The target was the 14.7 kDa ribonuclease H-like protein from Nitrososphaerota.

Target sequence: MCGGGDCVAFIDGASSGNPGPSAYAYLIRHGGDILRGAGYLGRDTNNYAEYQALLHCLRRAIKMGCRSLIVYSDSQLLVRQVGGEYKVRDPRLKRLRDEAVELISRFHSFEIKHIPRELNSDANKLALKALAKALRGREE

Starting nanobody, numbered sequentially along the chain: EVQLVESGGGLVQAGESLRLSCAASGSEFDFGLSGWYRQPPGKQREGVAAIFGNRVIGYAESVKGRFAISKANAKNTVYLQMNSLRPEDTAVYYCKVFWLARLYWGQGTQVTVSS

Predicted structure:
Amino acid sequence: MCGGGDCVAFIDGASSGNPGPSAYAYLIRHGGDILRGAGYLGRDTNNYAEYQALLHCLRRAIKMGCRSLIVYSDSQLLVRQVGGEYKVRDPRLKRLRDEAVELISRFHSFEIKHIPRELNSDANKLALKALAKALRGREE
Amino acid sequence: EVQLVESGGGLVQAGESLRLSCAASGSEFDFGLSGWYRQPPGKQREGVAAIFGNRVIGYAESVKGRFAISKANAKNTVYLQMNSLRPEDTAVYYCKVFWLARLYWGQGTQVTVSS
Repeated sequence: MCGGGDCVAFIDGASSGNPGPSAYAYLIRHGGDILRGAGYLGRDTNNYAEYQALLHCLRRAIKMGCRSLIVYSDSQLLVRQVGGEYKVRDPRLKRLRDEAVELISRFHSFEIKHIPRELNSDANKLALKALAKALRGREE
Repeated sequence: EVQLVESGGGLVQAGESLRLSCAASGSEFDFGLSGWYRQPPGKQREGVAAIFGNRVIGYAESVKGRFAISKANAKNTVYLQMNSLRPEDTAVYYCKVFWLARLYWGQGTQVTVSS
């Protein structure tokens, strides 16, 4: 039921170590509706998880028909690298950044903004929940 | 605040060429993603060409082999070279750039190709 129009999203990546077990999460709001997603990413760095959160969010926003999207992230590095202020020297992150920018190009209007971590608590909780779920399965 | 100004449009005969420019006002900008879009009469806006850094991302199938996108970072300018123009290429052409975490659109420039 989430149609086109204006969407607002929050993203977070979580890692237990750097590198360590990692997960992503996003929330996408359109009007009164909220779409949530999260998943385990395997062992990787915090920055990798943040990029994967962005990519999964962008793909879902496109699928649900968002024409305009604002993404909030508590990762200053992600926001500045995607926005072009910081160079991306890690080849793996550079590939993810390039994919993110290609997806961003599909929106009519787009912005990504940094917010303090305490204002991103819902996305953080979802990422931690996905991580905890995956770690319980692996301990067996 | 980024202002994008397209130029180079006009009226031409089929088979001729035009070069569109999209220039950003102010100090030097390093546009990460830039592209050209067009809106033919009575139709929706459609993508034409895109470039990221120095790498061409792609072209619409209808313009492959005839159009070329390029970028001159020192001039804050993105170009669209349009060769072998056809009446179907008639449209308002817009540039779109992603810079400082936000998308910006130019105002548009008219291209009219008569047969």

All complexes were modelled, and all outcomes were predictions drawn from those models, not measurements.

## Step 1: positions 33, 98 and 101

Changing L to K at position 33, F to R at position 98 and A to I at position 101 in the binder was expected to lower affinity. L33 in CDR1 had rested on target S105. In CDR3, F98 had packed against target V82, I104 and F110, while A101 touched target I112 and shared a backbone hydrogen bond with it. The variant had no reliable pose. Charges may have suited these packing sites poorly, but no replacement was tested alone. The starting design remained the reference, the best design so far.

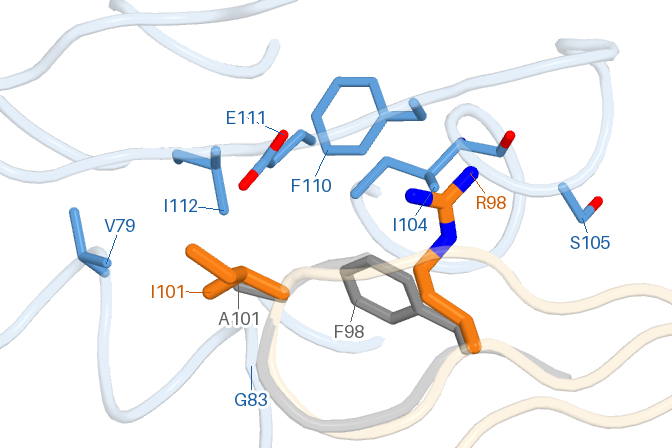
A to I at position 101 and F to R at position 98, overlaid on the earlier pose, with old side chains gray, new ones orange and target residues, including I104, F110 and I112, blue. These views use one predicted model apiece and draw its polar contacts as dashes; the text follows the consensus of the predictions, so the two can differ.

## Step 2: position 32

With G to M at position 32, affinity was estimated to be higher than that of the reference. The CDR1 glycine had made no lasting contact, whereas methionine reached R97 and V101 on a target helix. Its flexible, nonpolar side chain probably covered previously unused surface. This variant became the reference.

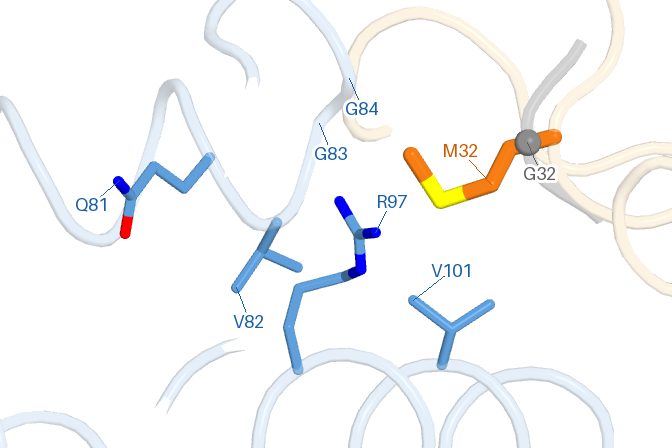
G to M at position 32, with target G83, G84, R97 and V101.

## Step 3: position 96

K to G at position 96 was likely a large setback. This CDR3 lysine had hydrogen-bonded to the backbone of target S105 and F107. Glycine has no side chain to supply such bonds, which may explain why the binder could no longer be placed with confidence. Lysine was kept.

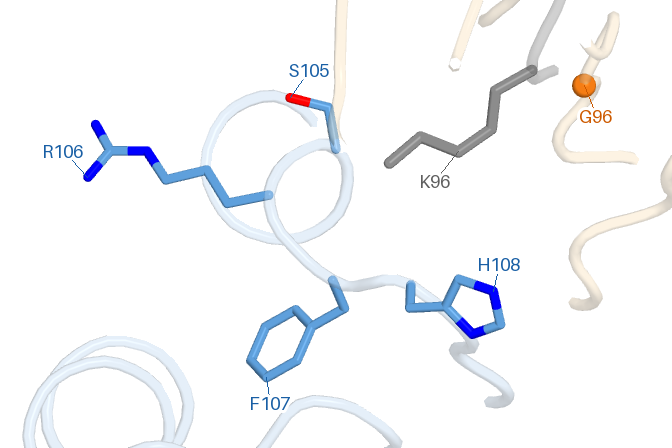
K to G at position 96, with target S105, R106, F107 and H108.

## Step 4: position 100

Compared with the reference, the binder carrying L to R at position 100 showed essentially no change in predicted affinity. Both residues made the same backbone hydrogen bond from CDR3 to target G83, an interaction that does not involve the side chain. The reference stood.

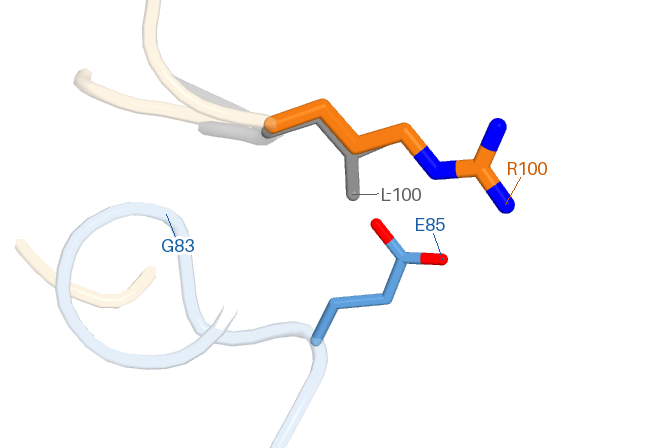
L to R at position 100, with target G83 and E85.

## Step 5: positions 98 and 102

For F to N at position 98 with R to Y at position 102, the predicted call was far worse. Binder F98 had lain against target V82, V101, I104 and F110, and binder R102 against target E111. No dependable pose emerged, and the pair was dropped. Small, polar asparagine seemed a poor match for that hydrophobic patch, although tyrosine could also have contributed.

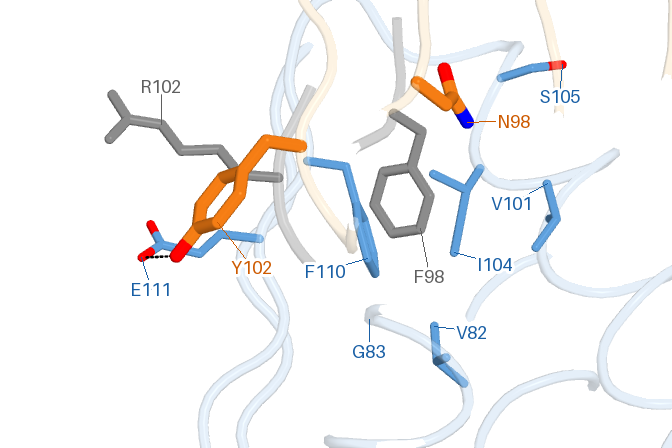
F to N at position 98 and R to Y at position 102, with target V82, V101, I104, F110 and E111.

## Step 6: position 101

A to L at position 101 was expected to lower affinity sharply. Alanine had bonded backbone to backbone with I112 on a target strand; with leucine, the pose became uncertain. Such close backbone pairing probably left little room for a bulky side chain. Alanine stayed.

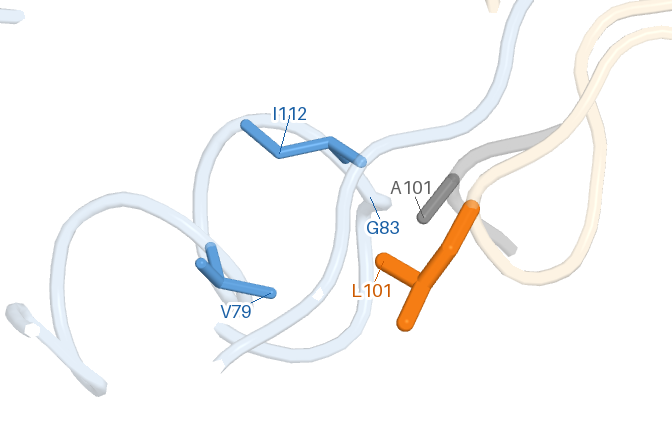
A to L at position 101, with target V79, G83 and I112.

## Step 7: position 52

The affinity of the variant with F to Y at position 52 was estimated to be far higher than that of the reference. The CDR2 ring still packed against target D98 and V101, and now also hydrogen-bonded to target R97 and D98. The added hydroxyl apparently suited this partly polar surface. Elsewhere, binder F29 gained contact with target E85, and binder L100 lost its bond to target G83. The replacement was carried forward.

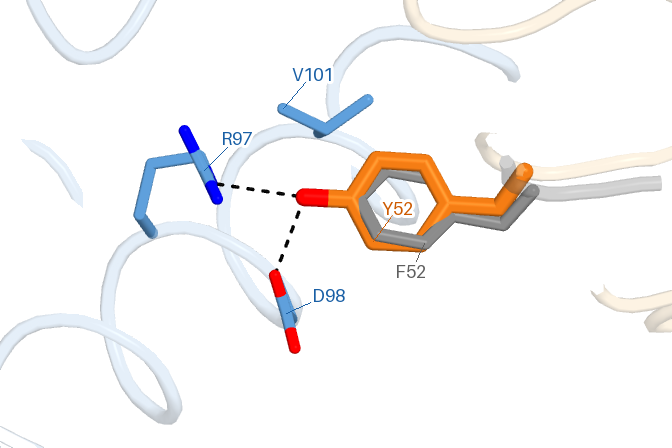
F to Y at position 52, with target R97, D98 and V101.

## Step 8: position 29

F to A at position 29 was likely a setback. The CDR1 phenylalanine had leaned on E85 in a target loop, whereas alanine, presumably too short, held no stable contact. Binder L100 regained its backbone bond to target G83, apparently without compensating. The reference kept F29.

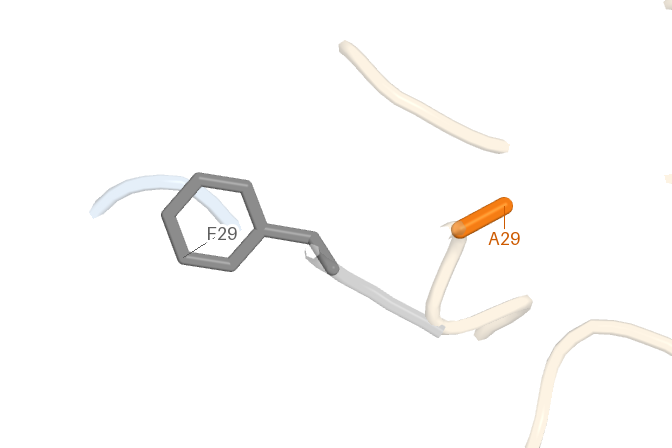
F to A at position 29, with the old binder overlaid on the new pose and no target residue near enough to draw.

## Step 9: positions 55 and 101

Relative to the reference, the binder carrying R to D at position 55 and A to G at position 101 showed a large loss of predicted affinity. Position 55 in CDR2 made no persistent contact before or after. Glycine preserved the backbone bond to target I112, and binder L100 recovered its bond to target G83. The contacts therefore did not explain the loss. The pair was discarded.

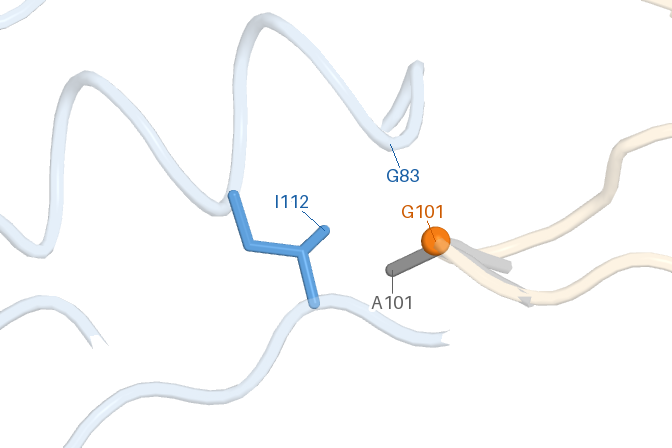
A to G at position 101, with target G83 and I112.

## Step 10: positions 33 and 58

For L to M at position 33 with G to R at position 58, the computed call was better. Leucine had touched target V101 and S105, while methionine kept only S105. In CDR2, arginine grazed target E102, where glycine had made no regular contact.

Other contacts shifted too. Binder M32 added packing against target G83 and G84, and binder Y52 gained target E102 while losing both hydrogen bonds and its packing against target D98. A positive charge near the glutamate may have helped, but neither replacement could be credited separately. Both entered the reference.

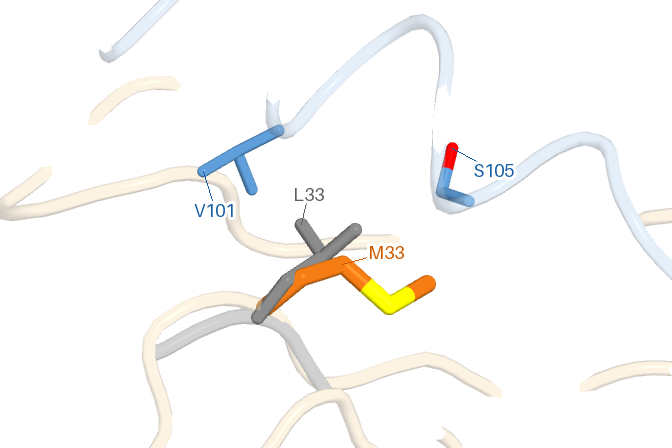
L to M at position 33, with target V101 and S105.

## Step 11: position 102

R to K at position 102 in the binder was expected to leave affinity intact. Both long, positive side chains lay against E111 on the target strand and seemed to suit that acidic neighbour equally. Arginine was retained.

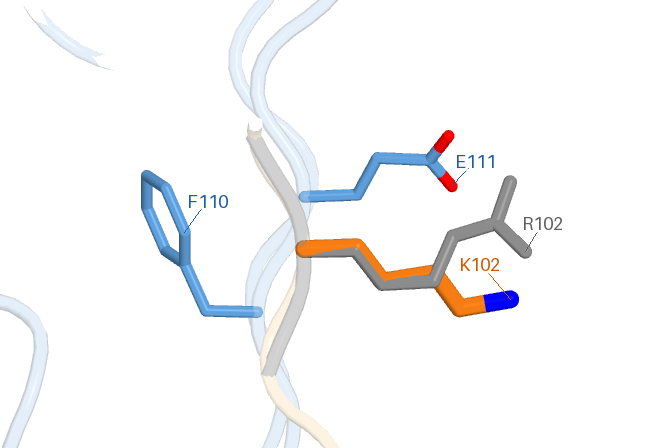
R to K at position 102, with target F110 and E111.

## Step 12: position 100

With L to G at position 100, affinity was estimated to be close to that of the reference. Leucine had only brushed target G83; glycine formed a backbone bond to it, and binder A101 gained packing against target I112. These additions brought no clear benefit, and the reference was unchanged.

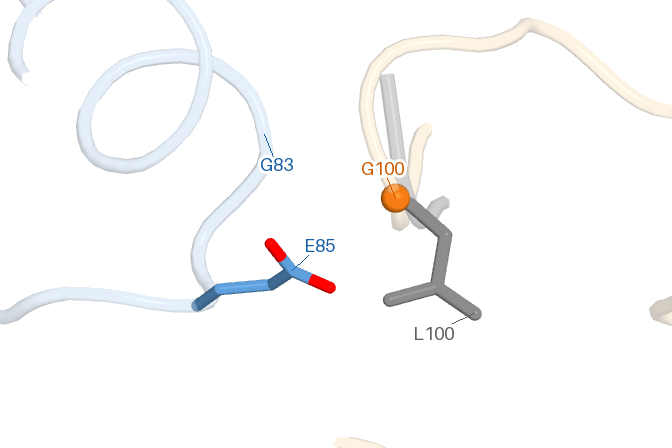
L to G at position 100, with target G83 and E85.

## Step 13: positions 30, 33 and 101

Together, D to A at position 30, M to Y at position 33 and A to G at position 101 were likely an improvement. Position 30 in CDR1 had no consistent contact either way, tyrosine took over the packing against target S105, and glycine maintained the backbone bond to target I112. Binder L100 regained its bond to target G83, but that bond had also appeared in poorer variants, so the cause remained unclear. All three replacements were carried forward. Glycine's presence here cast suspicion on D55 in step 9, without isolating it.

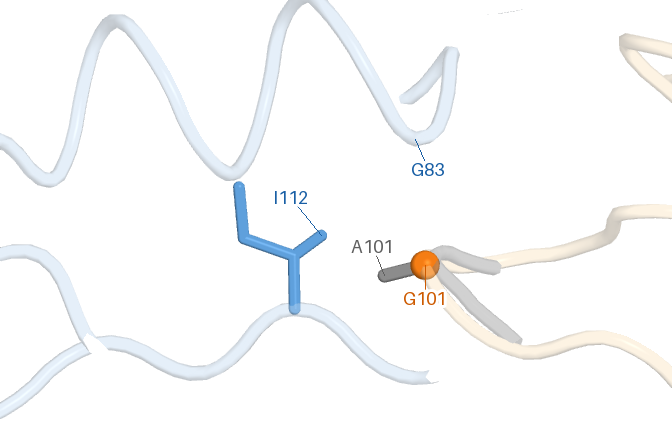
A to G at position 101, beside target G83 and I112.

## Step 14: position 102

Against the new reference, the binder carrying R to K at position 102 showed no appreciable change in modelled affinity. Lysine again reproduced arginine's packing against target E111, and the reference kept arginine.

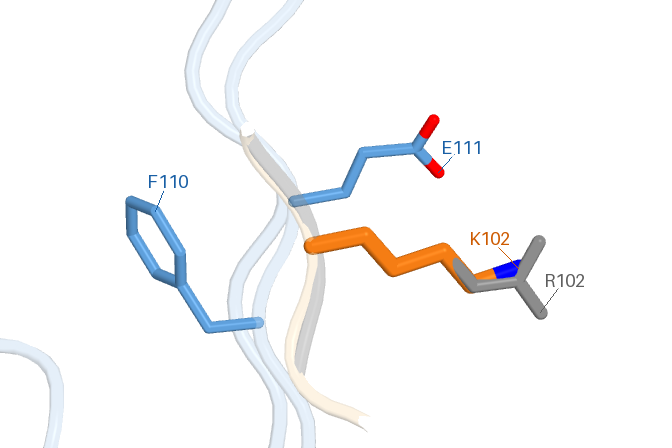
R to K at position 102, beside target F110 and E111.

## Step 15: position 99

For W to I at position 99, the predicted call was no real difference. Either CDR3 residue only skimmed target G83, suggesting that the large ring added little to the interface. Tryptophan stayed.

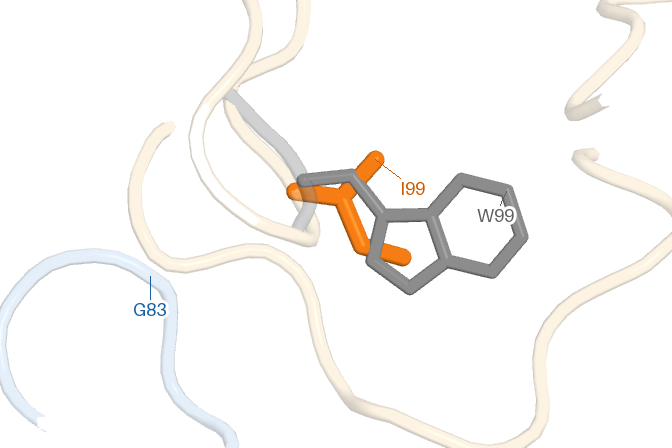
W to I at position 99, with target G83.

## What the predictions favored

The best design came from step 13 and was predicted to be far better than the start. It carried A30, M32, Y33, Y52, R58 and G101, and its interface was modelled with confidence.

Final sequence: EVQLVESGGGLVQAGESLRLSCAASGSEFAFMYSGWYRQPPGKQREGVAAIYGNRVIRYAESVKGRFAISKANAKNTVYLQMNSLRPEDTAVYYCKVFWLGRLYWGQGTQVTVSS

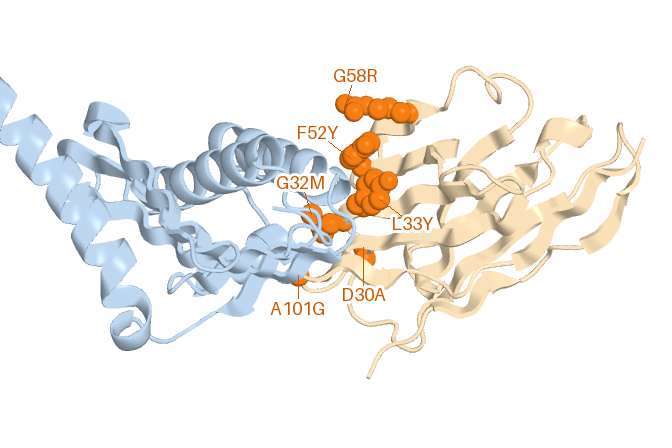
The whole final complex, with the target pale blue, the binder pale orange and side chains that differ from the start as orange spheres.

The predictions favored a CDR3 combining hydrophobic packing with bonds to the target's backbone. Binder F98 and L103 together covered target V82, V101, I104, F107 and F110. Binder K96 bonded to the backbone of target S105 and F107, and framework W105 to that of target H108. The backbones of binder positions 100, 101 and 103 paired with target G83, I112 and F110, respectively.

Around this core, the models favored a long, nonpolar methionine at binder position 32, phenylalanine at 29 against target E85, and tyrosine at 52. In the final complex, binder Y52 packed against target E102, binder R58 formed a salt bridge with that glutamate, and binder Y33 rested on target S105, although R58 and Y33 were never tested alone. Binder position 99 tolerated isoleucine, 100 arginine or glycine, and 102 lysine.

The predictions argued against removing the binder's lysine at 96, trimming the ring at 29, or putting a bulky residue at 101. Less certainly, because they came with other replacements, they also disfavored polar or charged residues at 98 and aspartate at 55.